# Design review: a minibinder for a PemK/MazF family toxin

The target was a type II toxin-antitoxin system PemK/MazF family toxin from Actinomycetota.

Target sequence: MVTTPRRGEVWWGELPDVGRRPFLVMTRDAAIPVLNAVLAAPITRTVRMIPTELRLGPEDGMPTECAASFDNLRVVPKTHLVRRECILGPARLVEACEVMRIAVDC

Starting binder sequence: NRKELRKEIDKVQDEVAALAEEVEAGADKEETLAKAKQAERRAKSLAKQVEGSDKEELEFILARLEGIKRELN

Backbone model:
Amino acid sequence: MVTTPRRGEVWWGELPDVGRRPFLVMTRDAAIPVLNAVLAAPITRTVRMIPTELRLGPEDGMPTECAASFDNLRVVPKTHLVRRECILGPARLVEACEVMRIAVDC
Amino acid sequence: NRKELRKEIDKVQDEVAALAEEVEAGADKEETLAKAKQAERRAKSLAKQVEGSDKEELEFILARLEGIKRELN
Repeated sequence: MVTTPRRGEVWWGELPDVGRRPFLVMTRDAAIPVLNAVLAAPITRTVRMIPTELRLGPEDGMPTECAASFDNLRVVPKTHLVRRECILGPARLVEACEVMRIAVDC
Repeated sequence: NRKELRKEIDKVQDEVAALAEEVEAGADKEETLAKAKQAERRAKSLAKQVEGSDKEELEFILARLEGIKRELN
């Protein structure tokens, strides 16, 4: 049974152009209940060591080293999110915000 | 045939989630390890039959199973 995603959670989801993969949800919690979709960064096992990726690993609850790509932010319908993988801690979510700021040049 | 492979991958994901809960609950170490090794064999077989994101998902599954096996020693 799928529950409503929250900001900072990593969820498995599917989009036609990127396939099935984990997504790091970044939409603010107050907006999620009233939106049909969330803004999220796709996660891959390829780590590029660039400032617009957030590197994740077992310390975050991911099964292996991987990276969330903020250059490839996507709008993911909530009904396409199927299973929560983990929840980032508060300090890691602050890091995610900084990476996102760099990716969008704010 | 991809529909059938997706169903098998989803089944392995559900099984791995159940194994993680069994480890936290203190389930029988030897029995849980045997289940983890069986799931690992299935995931490896499936990974040879798929490409792209389906294969990457199976690689995440295999990494999770390796972690479970290490917890069980």

All structures and binding effects described here were predicted by computation, and none was measured in an experiment.

## Variant 1: E56D

The mutation E56D shortened an acidic side chain on the binder's third helix. Glu56 had formed a salt bridge with the target's Arg21, rested against its Thr44 and Arg45, and made a hydrogen bond to the Arg45 backbone.

This variant was a poorer predicted binder than the starting design, which was kept. Asp56 only grazed those target residues, and the binder's Arg64 also lost contact with the target's Pro63. Aspartate has the same charge as glutamate but one methylene less, so the loss probably came down to reach.

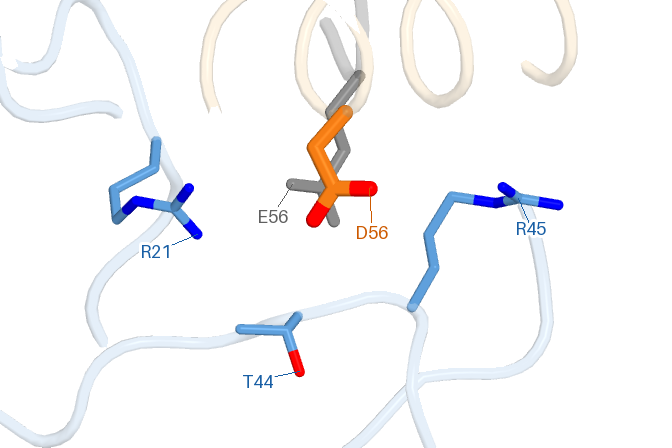
The E56D site with target Arg21, Thr44 and Arg45, showing the old side chain in gray, the new one in orange and the target's residues in blue. These views use one predicted model apiece and draw its polar contacts as dashes; the text goes by what most predictions agree on, which may be fewer bonds.

## Variant 2: E57D

E57D made the same shortening at the next position of the binder, where Glu57 had lain against the target's Trp12.

The predicted loss was large, and the mutation was dropped. The complex could not be modelled with confidence, so there were no reliable new contacts to examine. Glutamate's extra methylene may have been needed to meet the tryptophan ring, and aspartate is also less favorable in a helix.

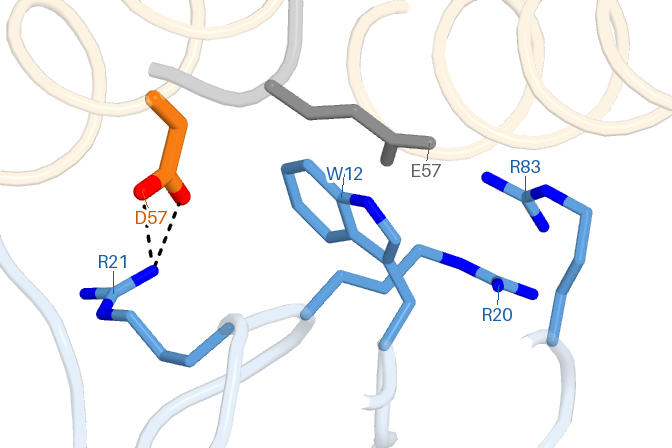
E57D near the target's Trp12, Arg20, Arg21 and Arg83.

## Variant 3: R64M

R64M replaced a charged side chain on the third helix with a long, nonpolar one. The binder's Arg64 had touched the target's Pro63, donated a hydrogen bond to the backbone of its Gly61 and formed a salt bridge with its Glu85.

The modelled interface deteriorated, and Arg64 was retained. Met64 kept the proline contact but neither polar interaction. Elsewhere, the binder's Glu57 left target Trp12, while its Gln13 gained contact with that ring and a hydrogen bond to target Arg83, and its Asp14 paired with target Arg20. Methionine may have been a poor match for the polar groups nearby, although so many shifts made the cause hard to locate.

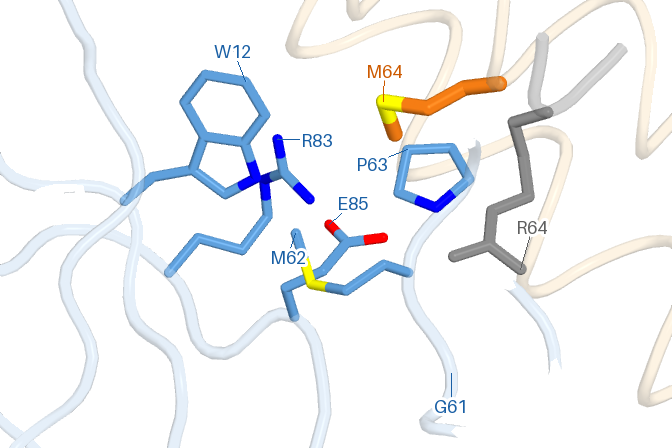
R64M with the target's Trp12, Gly61, Met62, Pro63, Arg83 and Glu85.

## Variant 4: A63M

A63M enlarged a small residue on the third helix. The binder's Ala63 had sat against Pro63 and Thr64 in a target loop.

This was a much poorer predicted binder and was set aside. No trustworthy arrangement of the two proteins emerged. An alanine in direct contact implies a close approach of the helix, so there was probably too little room for methionine.

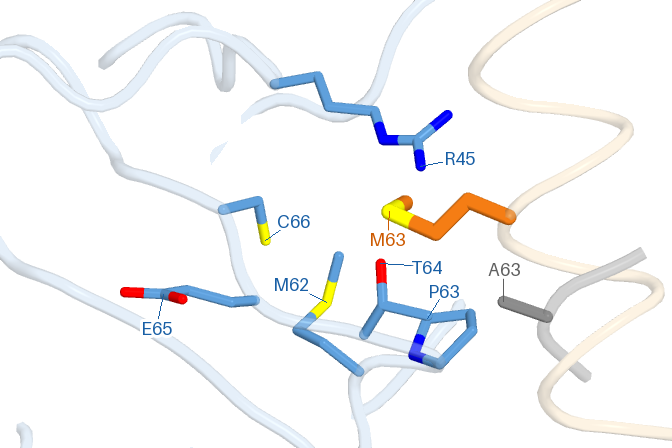
A63M beside the target's Arg45, Met62, Pro63, Thr64, Glu65 and Cys66.

## Variant 5: Q13M

On the binder's first helix, Q13M exchanged a polar side chain for a nonpolar one of similar length. Gln13 had leaned on the target's Arg83.

Predicted binding was essentially unchanged, and the starting design remained the best so far. Met13 kept the contact with target Arg83 and also reached Trp12. The site evidently tolerated a hydrophobic group, but the added contact of a flexible chain may have been too little to matter.

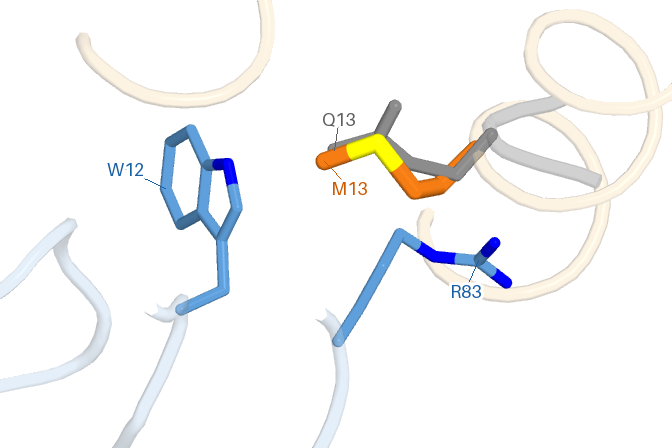
Q13M with the target's Trp12 and Arg83.

## Variant 6: F60W

F60W put a larger aromatic ring at the center of the interface. The binder's Phe60, on the third helix, had nestled among the target's Trp12, Pro22, Arg45, Pro63, Thr64 and Cys66.

The result was a large predicted loss, so phenylalanine stayed. The prediction gave no dependable placement for the binder. A pocket that already surrounded a phenyl ring plausibly could not take the wider indole without disturbing the neighboring contacts.

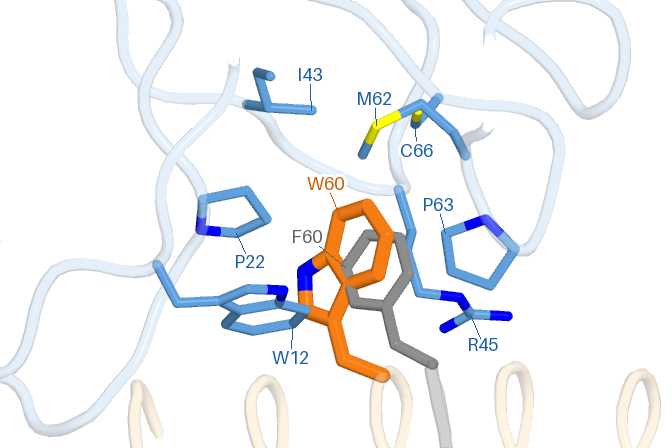
F60W among the target's Trp12, Pro22, Ile43, Arg45, Met62, Pro63 and Cys66.

## Variant 7: R64S

R64S put a small polar residue in place of the binder's Arg64, which had engaged the target's Gly61 backbone, Pro63 and Glu85.

Predicted binding stayed about level, and the mutation was not adopted. Ser64 only brushed target Pro63, while the binder's Gln13 gained a hydrogen bond to target Arg83 and its Phe60 gained contact with target Met62. Serine and methionine both gave up arginine's polar interactions, so that alone could not explain the loss with R64M. The position may simply have accepted a small polar group more readily than a long hydrophobic one.

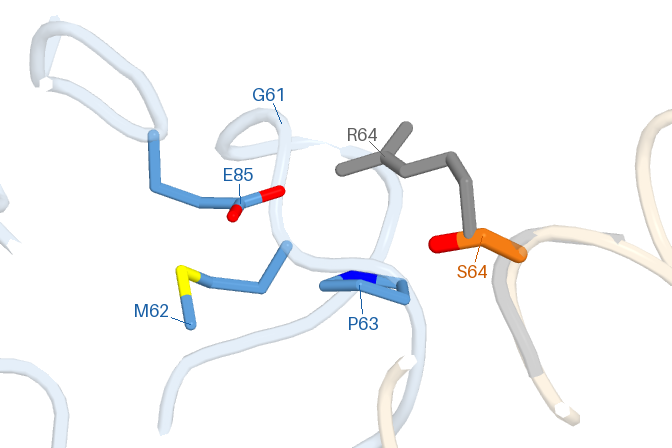
R64S near the target's Gly61, Met62, Pro63 and Glu85.

## Variant 8: E59L

E59L swapped an acid for a hydrophobic residue on the third helix. The binder's Glu59 had lain along the target's Arg45 and formed a salt bridge with it.

The variant was predicted to bind more tightly and became the best design so far. Leu59 kept the contact with Arg45, and the binder's Glu56 switched its salt bridge from target Arg21 to Arg45. The binder's Gln13 gained a hydrogen bond to target Arg83, although its Arg64 now lay near that same positive charge. Arginine has a nonpolar stem as well as a charged tip, and leucine probably covered the stem while Glu56 paired with the tip.

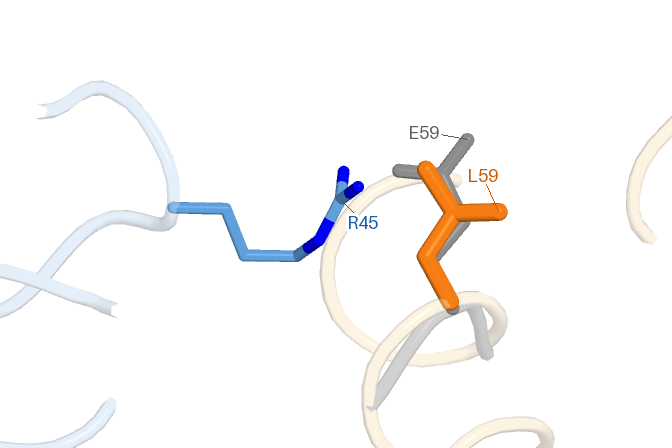
E59L alongside the target's Arg45.

## Variant 9: E56D

E56D was next made in the design carrying Leu59. Here the binder's Glu56 had concentrated on the target's Arg45, with close contact, a salt bridge and a hydrogen bond to its backbone.

The modelled interface deteriorated sharply, and Glu56 was kept. Asp56 preserved the contact and the salt bridge but not the backbone hydrogen bond. The binder's Ser53 also left target Gly19, and its Glu57 met target Arg20. That hydrogen bond had disappeared in both E56D variants, suggesting that the longer side chain supplied a geometry that charge alone could not.

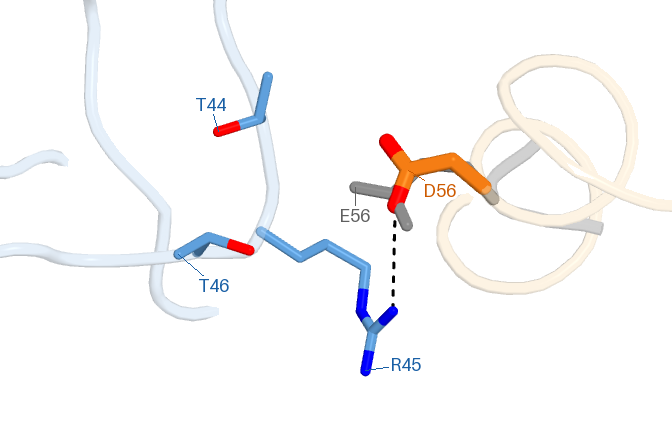
E56D with the target's Thr44, Arg45 and Thr46.

## Variant 10: F60W

F60W was also made in the Leu59 design, in which the binder's Phe60 had still occupied the pocket lined by target Trp12, Pro22, Arg45, Pro63, Thr64 and Cys66.

Predicted binding fell a long way, and the variant was discarded. As before, the model of the complex was too uncertain to interpret. The neighboring leucine had apparently done nothing to make room for a larger ring.

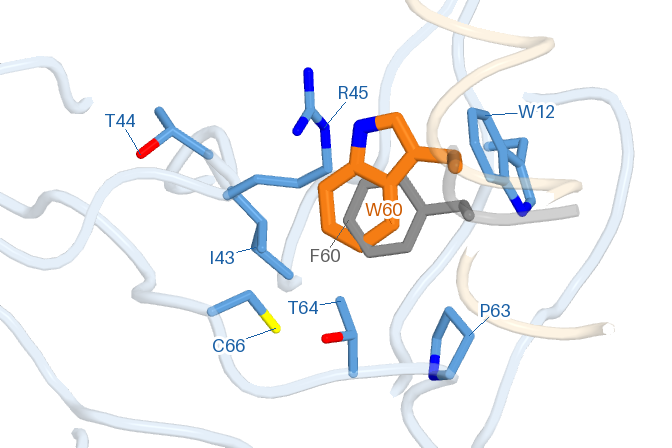
F60W with the target's Trp12, Ile43, Thr44, Arg45, Pro63, Thr64 and Cys66.

## Variant 11: Q13F

Q13F introduced an aromatic ring on the first helix. In the best design so far, the binder's Gln13 had touched the target's Arg83 and made a hydrogen bond to it.

This brought a predicted gain, and Phe13 was carried forward with Leu59. The ring contacted the target's Trp12, Arg20, Val82 and Arg83. The binder's Ala17, Glu56 and Glu57 gained contacts with target Arg83, Thr44 and Arg20, respectively, and its Arg64 no longer lay close to Arg83. Against that, the binder's Ser53 left target Gly19, and its Glu56 lost the salt bridge to Arg45. A broad, rigid ring probably covered this patch of nonpolar side chains and arginine stems more fully than glutamine or methionine had.

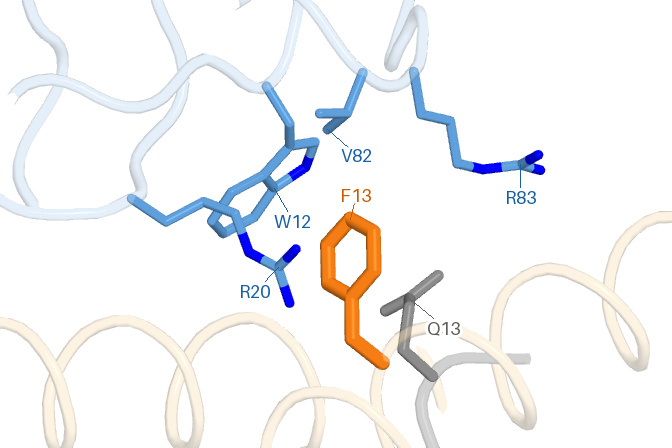
Q13F with the target's Trp12, Arg20, Val82 and Arg83.

## Variant 12: F60W

F60W was then combined with Phe13 and Leu59. The binder's Phe60 had remained in its pocket among target Trp12, Pro22, Arg45, Pro63, Thr64 and Cys66.

The variant was predicted to bind far more weakly and was not kept. This time the contacts could be read: Trp60 added target Ile43, Thr44 and Met62 but lost Thr64. The binder's Glu56 regained its salt bridge to target Arg45, yet lost its backbone hydrogen bond there and its snug fit against Thr44 and Arg45. The larger ring seemed to make its extra contacts at its neighbor's expense, consistent with crowding in the earlier F60W variants.

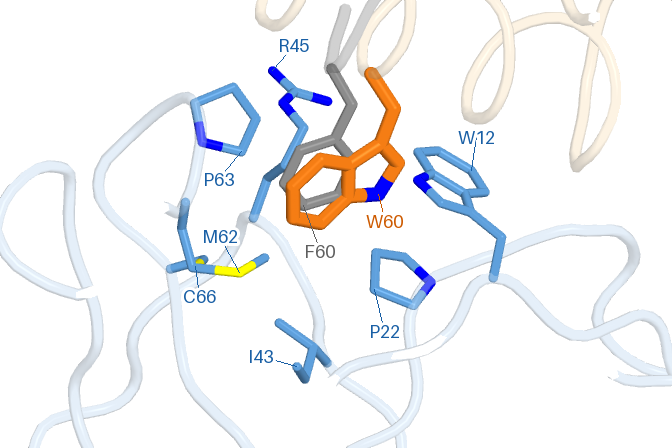
F60W surrounded by the target's Trp12, Pro22, Ile43, Arg45, Met62, Pro63 and Cys66.

## Variant 13: E57D

E57D was made in the design with Phe13 and Leu59. The binder's Glu57 had by now touched both Trp12 and Arg20 of the target and formed a salt bridge with the arginine.

A large predicted loss followed, leaving Glu57 in place. Again no binding arrangement was predicted with confidence. The similar result in both backgrounds pointed to a need for glutamate's length or helical preference, though it could not distinguish between them.

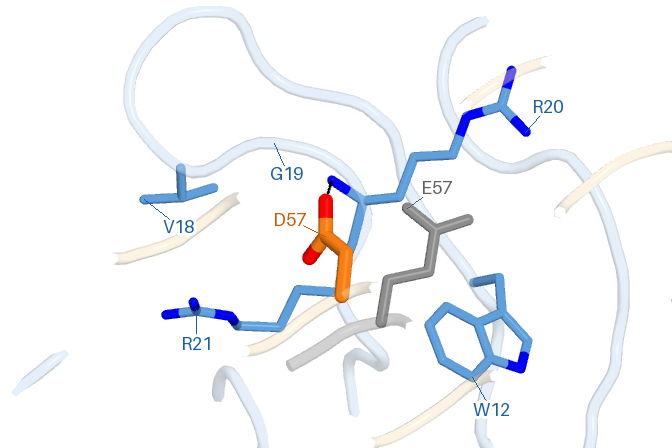
E57D near the target's Trp12, Val18, Gly19, Arg20 and Arg21.

## Variant 14: A17G

A17G removed a methyl group one helical turn from the binder's Phe13. Ala17 had rested against the target's Arg83.

The modelled interface improved, and Gly17 joined Phe13 and Leu59 in the best design so far. Glycine made little contact with target Arg83, but a hydrogen bond involving the backbone appeared between that arginine and the binder's Phe13. The binder's Glu56 recovered its salt bridge to target Arg45 while leaving Thr44, and its Phe60 traded target Pro63 for Thr44. Glycine usually destabilizes a helix, but here the vacated space may have let Arg83 settle closer to the binder.

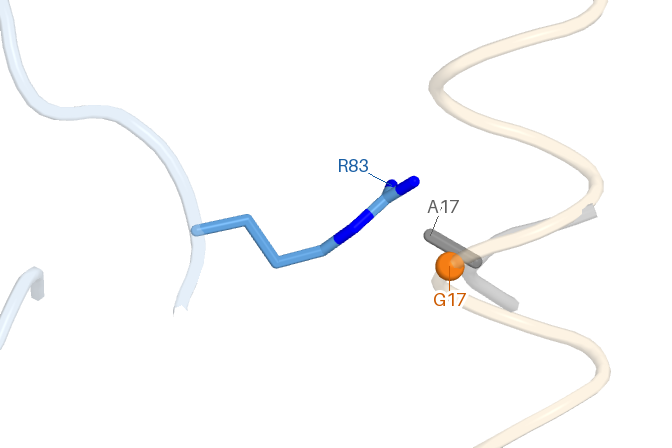
A17G next to the target's Arg83.

## Variant 15: E56R

E56R reversed the charge of the binder's Glu56, which had held the target's Arg45 through close contact, a salt bridge and a backbone hydrogen bond.

The variant was a poorer predicted binder, so the glutamate remained. Arg56 made none of those interactions and lay near the target's positively charged Arg21. Lost contacts and charge repulsion were the likely causes. Together with E56D, this suggested that the site called for both length and negative charge.

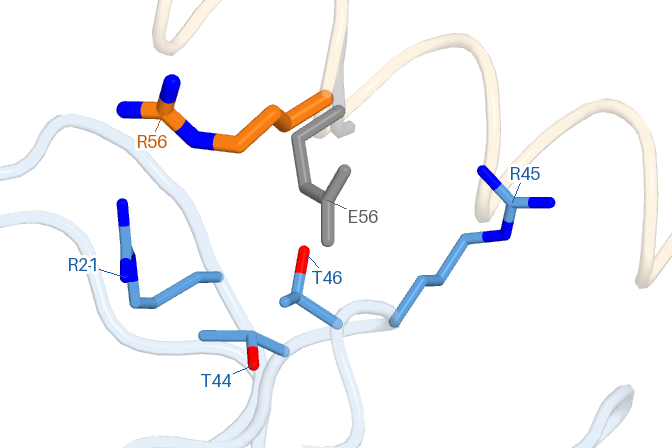
E56R with the target's Arg21, Thr44, Arg45 and Thr46.

## Variant 16: F13R

F13R replaced the aromatic ring on the first helix with a positive side chain. The binder's Phe13 had contacted target Trp12, Arg20, Val82 and Arg83, with a backbone hydrogen bond linking it to Arg83.

Predicted binding weakened greatly, and Phe13 was retained. Arg13 still touched target Arg83 but placed its charge near both that residue and Arg20. The binder's Arg64 lost its bonds to target Gly61 and Glu85, and its Phe60 left target Thr44. New contacts from the binder's Arg6 to target Glu14 and Arg20, and from its Ser53 to target Gly19, did not compensate. Exchanging nonpolar coverage for repulsion probably unsettled the wider interface.

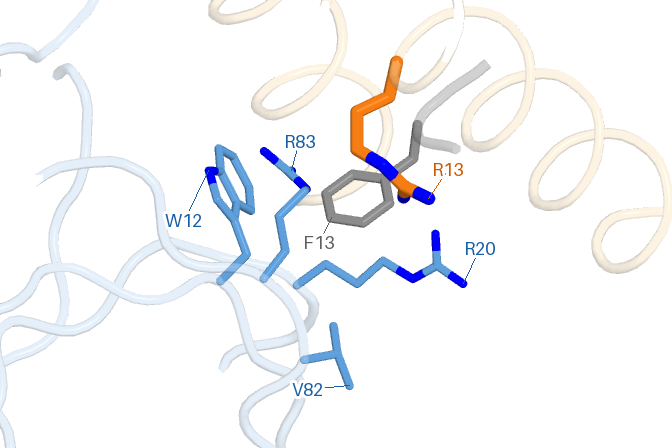
F13R with the target's Trp12, Arg20, Val82 and Arg83.

## Variant 17: A63V

A63V made a modest enlargement of the binder's Ala63, which had remained against the target's Pro63 and Thr64.

The predicted loss was large, and the mutation was rejected. Val63 touched the same target residues, while the binder's Arg64 lost its hydrogen bond to the target's Gly61 backbone. That alone hardly explained so large a drop, since R64S had given up the same bond with little effect. As with methionine, extra bulk may have kept the helix from sitting closely against the loop.

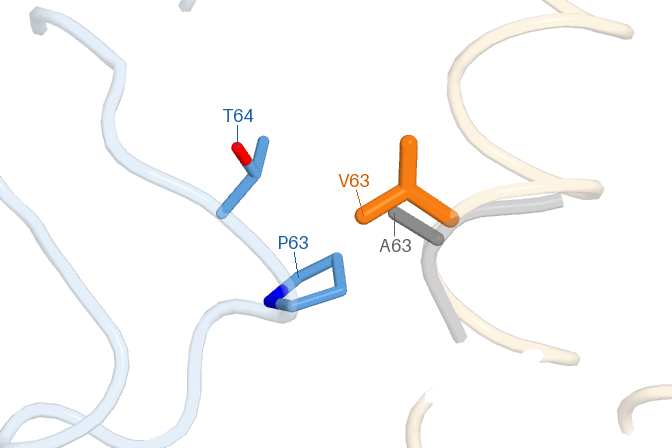
A63V against the target's Pro63 and Thr64.

## The resulting design

The best design overall was variant 14, which carried Q13F, A17G and E59L. It was a far better predicted binder than the starting design, and its interface was modelled with confidence.

Final binder sequence: NRKELRKEIDKVFDEVGALAEEVEAGADKEETLAKAKQAERRAKSLAKQVEGSDKEELLFILARLEGIKRELN

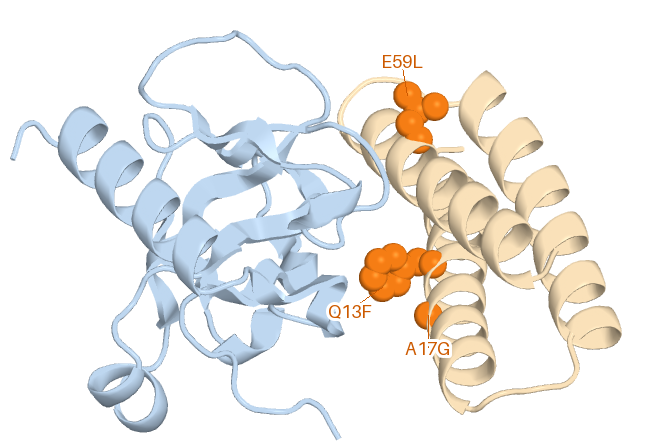
The whole final complex, with the target in pale blue, the binder in pale orange and the side chains that differ from the start as orange spheres.

## What the predictions favored for this target

The predictions favored a pair of phenylalanines on the binder, both touching the target's Trp12. Phe60 filled the central pocket, which also included target Pro22, Arg45 and Cys66, and Phe13 covered the patch formed with target Arg20, Val82 and Arg83. They also favored small binder residues where the proteins approached closely: alanine at 63 against the target's Pro63 and Thr64, and glycine at 17 beside its Arg83.

Around the target's arginines, the preferred binder residues were glutamate at 56 and 57, reaching Arg45 and Arg20, and leucine at 59 against Arg45. Binder position 64 was more forgiving, with serine doing about as well as arginine in the starting design. The binder's Asp10 paired with target Arg20 and its Arg6 lay near that same charge, but neither was varied.

The predictions argued against shortening the binder's Glu56 or Glu57 to aspartate, placing arginine at 13 or 56 opposite the target's own arginines, and using methionine at 64. They consistently disfavored added bulk, whether tryptophan at 60 or valine or methionine at 63.